Editing a nanobody against phosphoribosyl 1,2-cyclic phosphate phosphodiesterase

The target was phosphoribosyl 1,2-cyclic phosphate phosphodiesterase from Pseudomonadota.

Target sequence: MKVTMLGCGTSVGVPALGNAGWGKCDPSNPKNRRQRCAILVEKDGFNLLVDAGPDIRNQLLAAGNPRIHAVLITHTHADHVAGLDDLRTFYWPDRIKIPVYGTASTLDELKSRFYYLFVKNERSPTYFEPSLEVNQISPGDRLEIGGIDVKVLRQFHGRIESLGFVFDEKLGYSTDVVDMPEESFAELHDLHTWIVEGLRATEHQAHAHFDLTFSWIERLKPQMAYLTHLGLEADYDETTAICPDGVEPGYDGLSITL

Starting nanobody, numbered sequentially: QVQLQESGGGLVQAGGSLRLSCAASGRTDSIYAMGWFRKAPGKEREFVAAINLDDGNTYYADSVKGRFAFSRDNAKNTVYLQMNSLKPEDTAVYYCVAIAPVLTNSGSSVTAFYWGQGTQVTVSS

The two are predicted to dock like this:
Amino acid sequence: MKVTMLGCGTSVGVPALGNAGWGKCDPSNPKNRRQRCAILVEKDGFNLLVDAGPDIRNQLLAAGNPRIHAVLITHTHADHVAGLDDLRTFYWPDRIKIPVYGTASTLDELKSRFYYLFVKNERSPTYFEPSLEVNQISPGDRLEIGGIDVKVLRQFHGRIESLGFVFDEKLGYSTDVVDMPEESFAELHDLHTWIVEGLRATEHQAHAHFDLTFSWIERLKPQMAYLTHLGLEADYDETTAICPDGVEPGYDGLSITL
Amino acid sequence: QVQLQESGGGLVQAGGSLRLSCAASGRTDSIYAMGWFRKAPGKEREFVAAINLDDGNTYYADSVKGRFAFSRDNAKNTVYLQMNSLKPEDTAVYYCVAIAPVLTNSGSSVTAFYWGQGTQVTVSS
């Protein structure tokens, strides 16, 4: 199994548009150029995408333009879903709809924002067909997607929930998270790799800051952890210097074989 | 669960023909699509042919249209790919796929993909 960090930046990316720019990130370090969060999980020719943010076209082209077979959505913030339309071109050659997995509330919101991707109506041009398919999952679910074992985890993301995932009992993915219930922590013990949010040094109401994330890593004891959803204050070299042994900041294009 | 058994691969000269078979077993009553993908050395897995089992519509990659023909035997839960006028560029491992619903432990119906082990097709010039 192989995972690629397609993007590891905060909701506005690094650099951010406008006057925010690079923040504290060194512009000369290419590992500080961060697209919005997404991962690609590959196993035996099956390509499982987690999130489809605004950068998804560039991210997939950089990953070699793989055919996406399925998509997991963590939650409906724009930085995780705004690129969903770009996936429709995968449907054209094979007419196999891409299953999109999410909670009931996530899927209802996606159907509202991207109605034409999921539902054909009489106003649609005859050459334009729905290319995506809703697939409801819930926290605590365990399922197999294209030969990949997936556990669905509840996460708290400020005033909303987000989904975390465990793949093949080896890889954890926990973005947009500030806390989790104990049943979610129980599934994250002793992983080969944990990709986990580390936004910045100071506390945030909706995102784990470095000290919180490091306390989780010490508790859960993954072999390796990589920080994602890195903010404008999280310079790669400075963040590396404060990481415990077995913890590194992520960067766009980071690839791990599990 | 659905299990797929592929057969009919082998070595053939250019211009020749092969017929691939894919037999589905297990919970086959819910399968609503079946198809073939192929992987050539140094290429990504690519679509070859598919059938929607609800309406009987078939779909083909442009590279195989007019040369390959998809058929099925509903009584045996088996699909076939008749491959005619084979070319060296058709050399690949051919994978059968079945698409069916599966229940999550919370009772939601979600799409499942089932892959066969693959069968080698080699077309010599």

Every structure and outcome here was computed, and none rests on a binding measurement.

Mutant 1. V110->A + F113->W, both in CDR3, made a far poorer predicted binder than the starting design. V110 had rested against target Y101 and N135, and F113 against target F46, I96 and P99. The mutant could not be placed reliably on the target, and neither edit could be blamed alone.

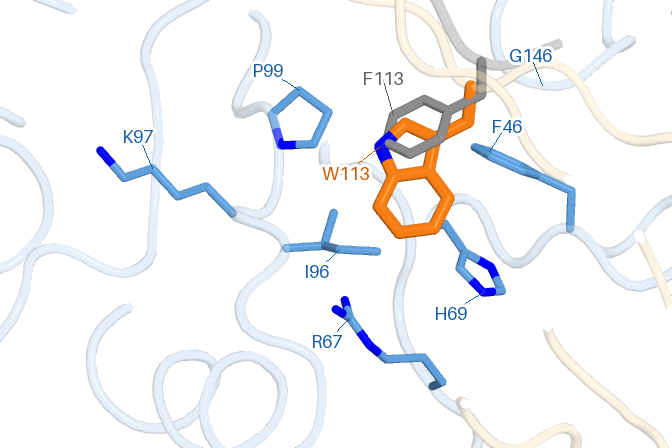
F113->W near target F46, I96 and P99, with the old side chain gray, the new one orange and target residues blue. These views use one predicted model apiece and draw its polar contacts as dashes; only those that persist from model to model count as bonds in the text.

Mutant 2. I99->F + N105->T, in CDR3 of the starting design, was predicted to be severely damaging. I99 had touched target I96, while N105 had hydrogen-bonded to the target backbone at G140 and R142. Extra bulk or the lost amide might have mattered, but no dependable complex emerged.

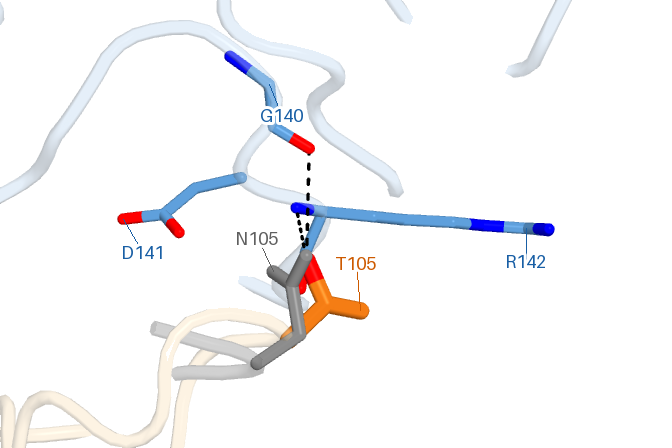
N105->T beside target G140, D141 and R142.

Mutant 3. N105->H alone was far inferior to the start by the score. Its placement was uncertain, but a ring plausibly suited target G140, D141 and R142 less well than asparagine's compact amide.

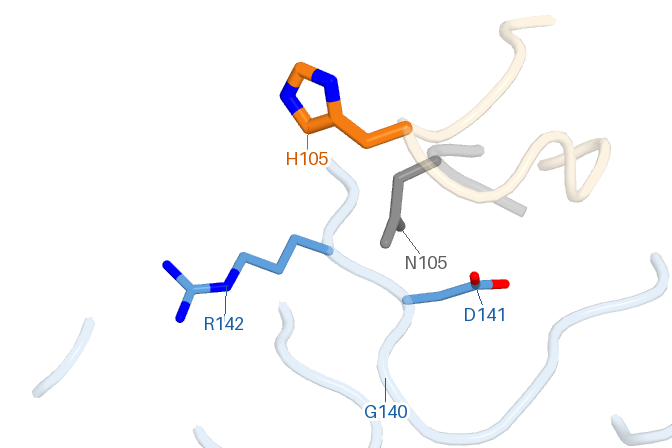
N105->H, laid onto the earlier design's pose, beside target G140, D141 and R142.

Mutant 4. The CDR3 pair S109->L + F113->E gave a much poorer predicted binder than the start. S109 had only grazed target N135, whereas F113 had lain among nonpolar target side chains. Burying a charge there would probably be costly, though there was no trustworthy model to check.

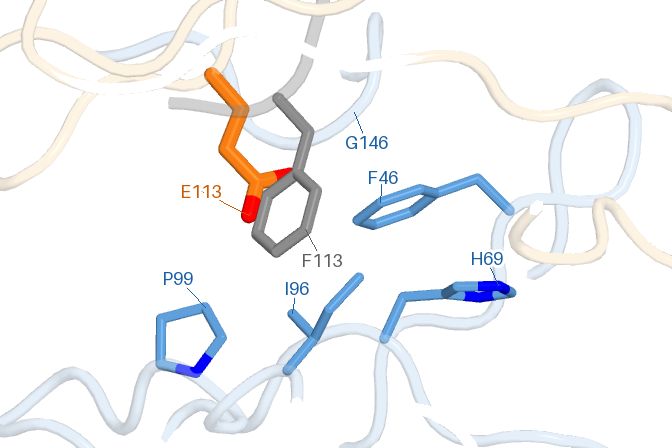
F113->E near target F46, I96 and P99.

Mutant 5. Y32->N + S108->N was predicted to be advantageous and replaced the start as the best design so far. In CDR1, Y32 had brushed target E133, and N32 made no lasting contact. In CDR3, N108 lay against target Q136 as serine had. These contacts did not explain the gain.

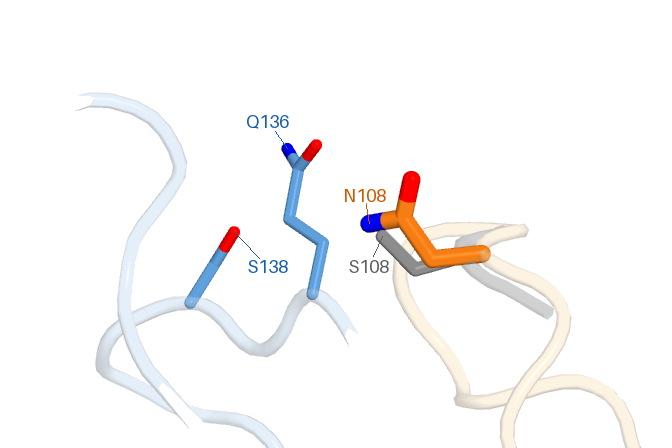
S108->N beside target Q136 and S138.

Mutant 6. N105->H + F113->L was far inferior by the score to mutant 5. It removed both the amide that bonded to the target backbone and the aromatic ring beside target F46. Either loss could have contributed, and the new contacts could not be modelled reliably.

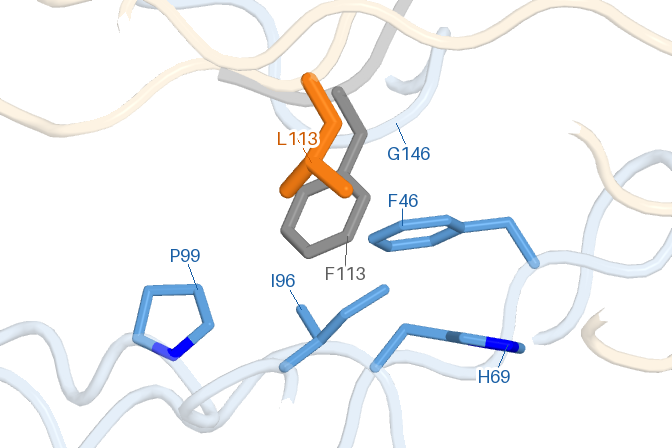
F113->L near target F46, I96 and P99.

Mutant 7. N52->H + F113->W was a better predicted binder than mutant 5 and was carried forward. In CDR2, N52 had lacked a stable partner, but H52 leaned on target R95 and hydrogen-bonded to its backbone. W113 kept target F46 and I96, left P99 and reached R67 and H69. It also bonded to the target H69 backbone, using a ring NH that phenylalanine lacks. Together these gains apparently outweighed two losses: binder F37's contact with target I96 and a hydrogen bond from binder T111 to target N135.

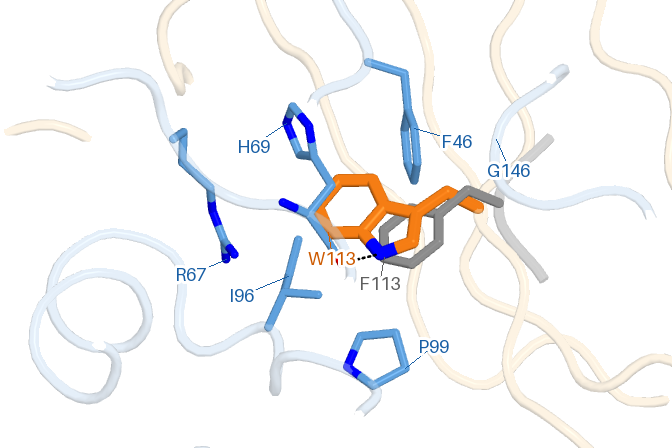
F113->W among target F46, R67, H69 and I96.

Mutant 8. A33->I, in CDR1, was superior by the score and became the best design so far. Alanine had made no steady contact, while isoleucine reached target I96, which framework F37 also touched again. The larger branched side chain probably completed a hydrophobic cluster around that target residue.

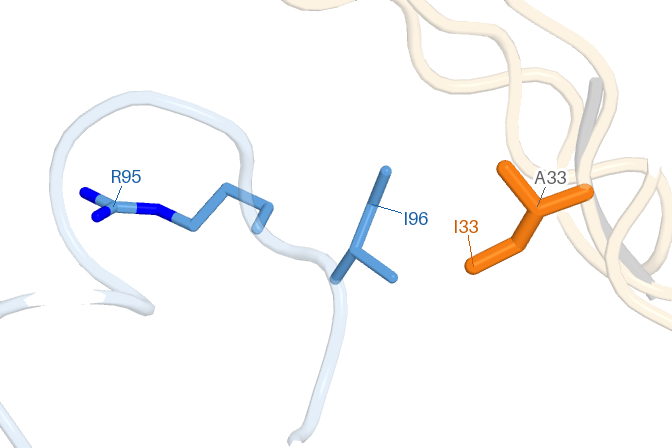
A33->I beside target R95 and I96.

Mutant 9. V110->T was predicted to be damaging relative to mutant 8. Both side chains sat against target Y101 and N135, so the contacts alone gave no explanation. Threonine has nearly valine's shape but swaps a methyl for a hydroxyl, suggesting that this spot preferred a nonpolar group.

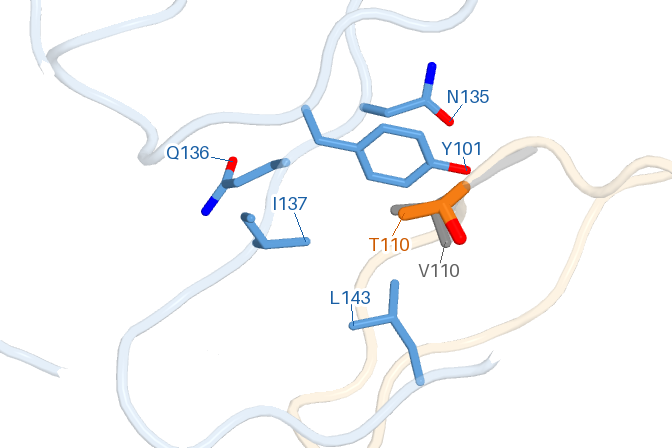
V110->T beside target Y101 and N135.

Mutant 10. With N105->H + T111->Y in CDR3, the nanobody was a poorer predicted binder than mutant 8. H105 bonded to the target backbone at R142 but no longer at G140. Y111 preserved its main-chain bonds to target Y101 and N135 but lost threonine's side-chain bonds to target E133 and N135. The thinner polar network was a likely cause, despite a new bond from binder T104 to target D141.

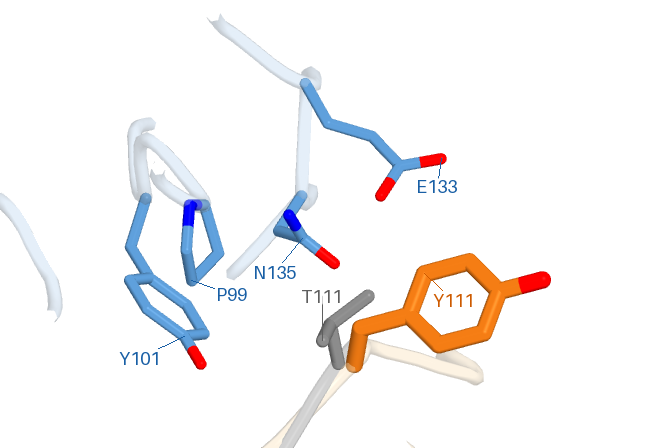
T111->Y near target Y101, E133 and N135.

Mutant 11. Y59->W + W113->Y was inferior to mutant 8 by the score. In CDR2, W59 met target R95 as tyrosine had. Y113 retained only target F46, giving up H69 and I96, and binder S106 lost its main-chain bond to target D141. The smaller ring at 113 was a plausible cause, although it was not tested alone.

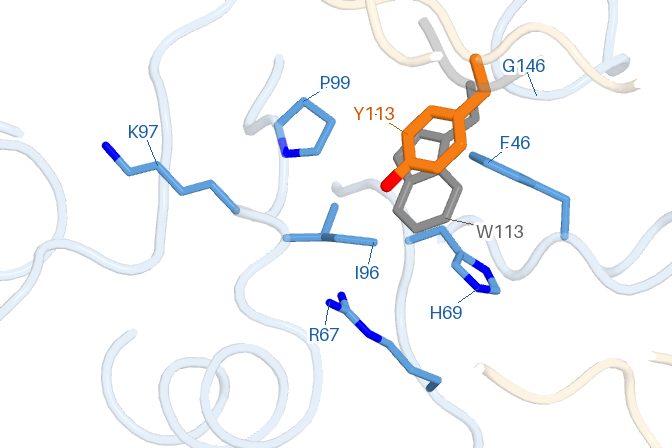
W113->Y near target F46, H69 and I96.

Mutant 12. H52->W + N105->Q was predicted to be tolerated, about level with mutant 8, which stayed in place. W52 contacted target R95 and I96, and Q105 touched target R142, but both positions lost their bonds to the target backbone. Binder I33 lost target I96 as framework F47 gained it, and W113 lost its bond to target H69. New packing may have offset the missing hydrogen bonds.

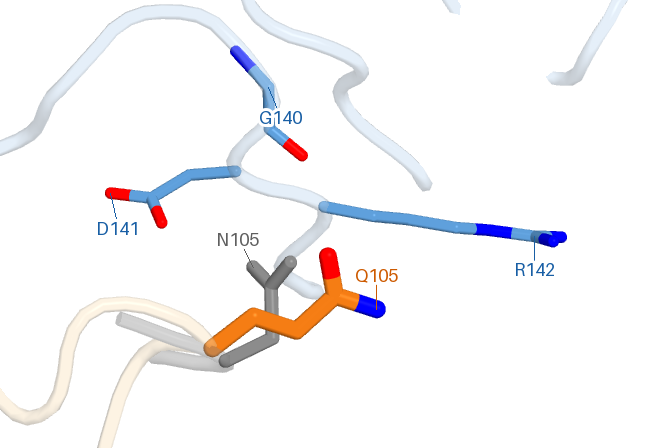
N105->Q beside target G140, D141 and R142.

Mutant 13. S106->T, in CDR3, was comparable to mutant 8 by the score and was not kept. Threonine retained the hydroxyl bond to target D141 and traded a main-chain bond for packing. Nearby, binder T104 and N108 gained hydrogen bonds, while T111 left target P99. Keeping the hydroxyl probably made this a conservative exchange.

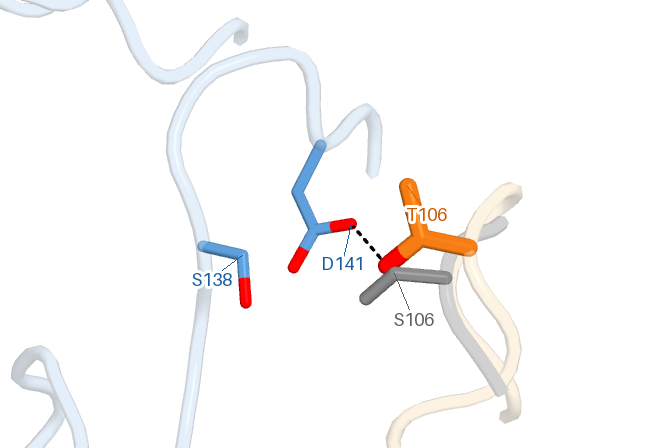
S106->T beside target S138 and D141.

Mutant 14. H52->N + W113->F, restoring two starting residues, produced a poorer predicted binder than mutant 8. N52 let go of target R95, and F113 regained target P99 but lost H69. Both bonds to the target backbone disappeared, supporting the value of the H52 and W113 pair without separating their contributions.

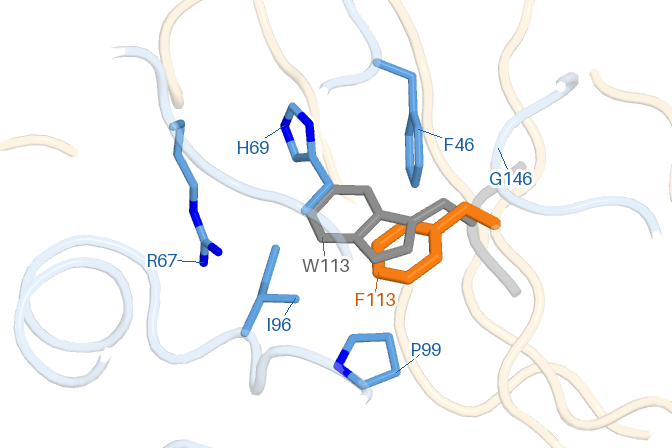
W113->F among target F46, H69, I96 and P99.

Mutant 15. N105->K + N108->D was predicted to be damaging compared with mutant 8. K105 merely skimmed target G140 and D141, without asparagine's hydrogen bonds, and formed no salt bridge despite the neighboring acid. D108 still lay against target Q136. The lost bonds or the cost of unpaired charges could have been responsible.

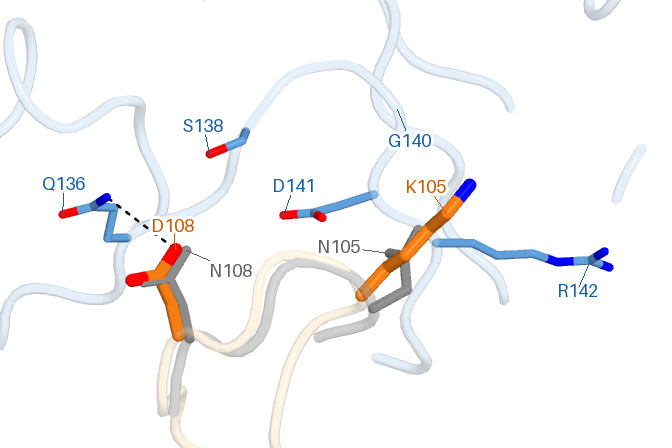
N105->K + N108->D near target Q136, G140, D141 and R142.

Mutant 16. N32->K + A112->S was superior to mutant 8 by the score and became the best design so far. K32 formed a salt bridge with target E133, where asparagine had made no steady contact. In CDR3, A112 had scarcely reached target Y101 and E144, whereas serine's hydroxyl bonded to the target backbone at E144 and G146. Each edit found a polar partner, so either or both may have helped.

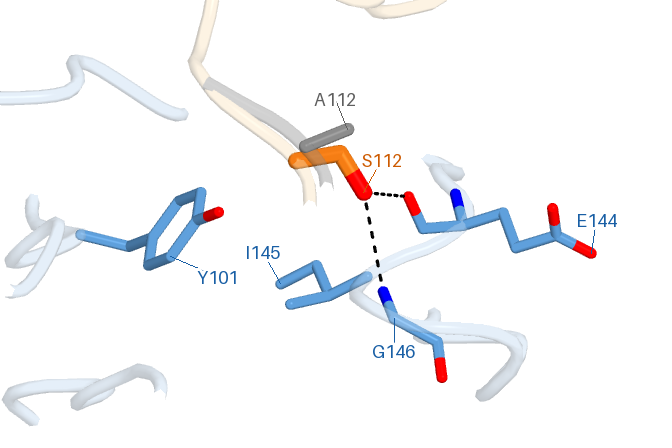
A112->S beside target Y101, E144 and G146.

Mutant 17. S112->N was predicted to be tolerated, roughly matching mutant 16, and was not adopted. Asparagine bonded to the same target backbone positions, E144 and G146, suggesting that either small polar residue could serve. Elsewhere, K32 lost its salt bridge and T104 its contact with target D141, while T111 gained packing against target E133 and W113 against target R67.

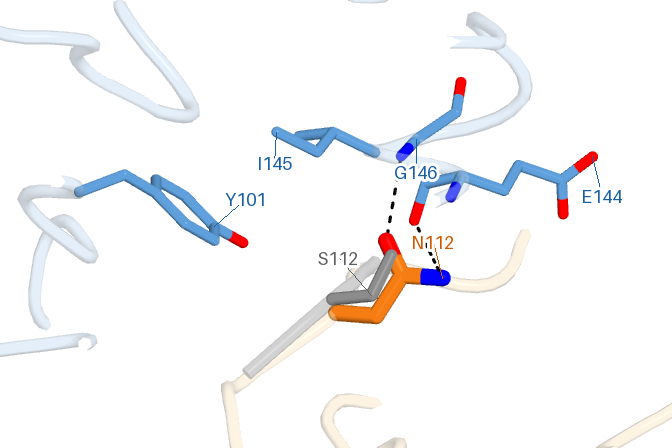
S112->N beside target Y101, E144 and G146.

The best design overall was mutant 16, a far better predicted binder than the start, with a confidently modelled interface. It carried Y32->K + A33->I + N52->H + S108->N + A112->S + F113->W.

Final sequence: QVQLQESGGGLVQAGGSLRLSCAASGRTDSIKIMGWFRKAPGKEREFVAAIHLDDGNTYYADSVKGRFAFSRDNAKNTVYLQMNSLKPEDTAVYYCVAIAPVLTNSGNSVTSWYWGQGTQVTVSS

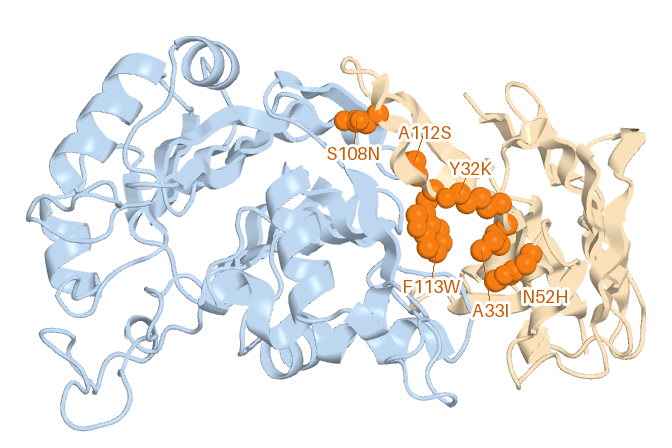
The final complex, with the target pale blue, the binder pale orange and side chains that differ from the start as orange spheres.

The predictions favored hydrophobic side chains around target I96, supplied by binder I33, F37, I99 and W113. They also favored pairing W113 with H52, rings that could both pack and hydrogen-bond to the target backbone, at H69 and R95 respectively. Binder R45, F47 and Y59 added contacts with target loops.

Along the target's strands, the preferred binder had a nonpolar valine at 110 and compact hydrogen-bonding residues: asparagine at 105, serine or threonine at 106, threonine at 111, and serine or asparagine at 112. A neutral asparagine at 108 and a lysine at 32, facing target E133, each arrived in a favorable pair.

The predictions argued most directly against histidine at binder position 105 and threonine at 110. Lysine or threonine at 105, alanine at 110, tyrosine at 111, and smaller or charged replacements for W113 also looked best avoided, although that evidence came only from paired edits.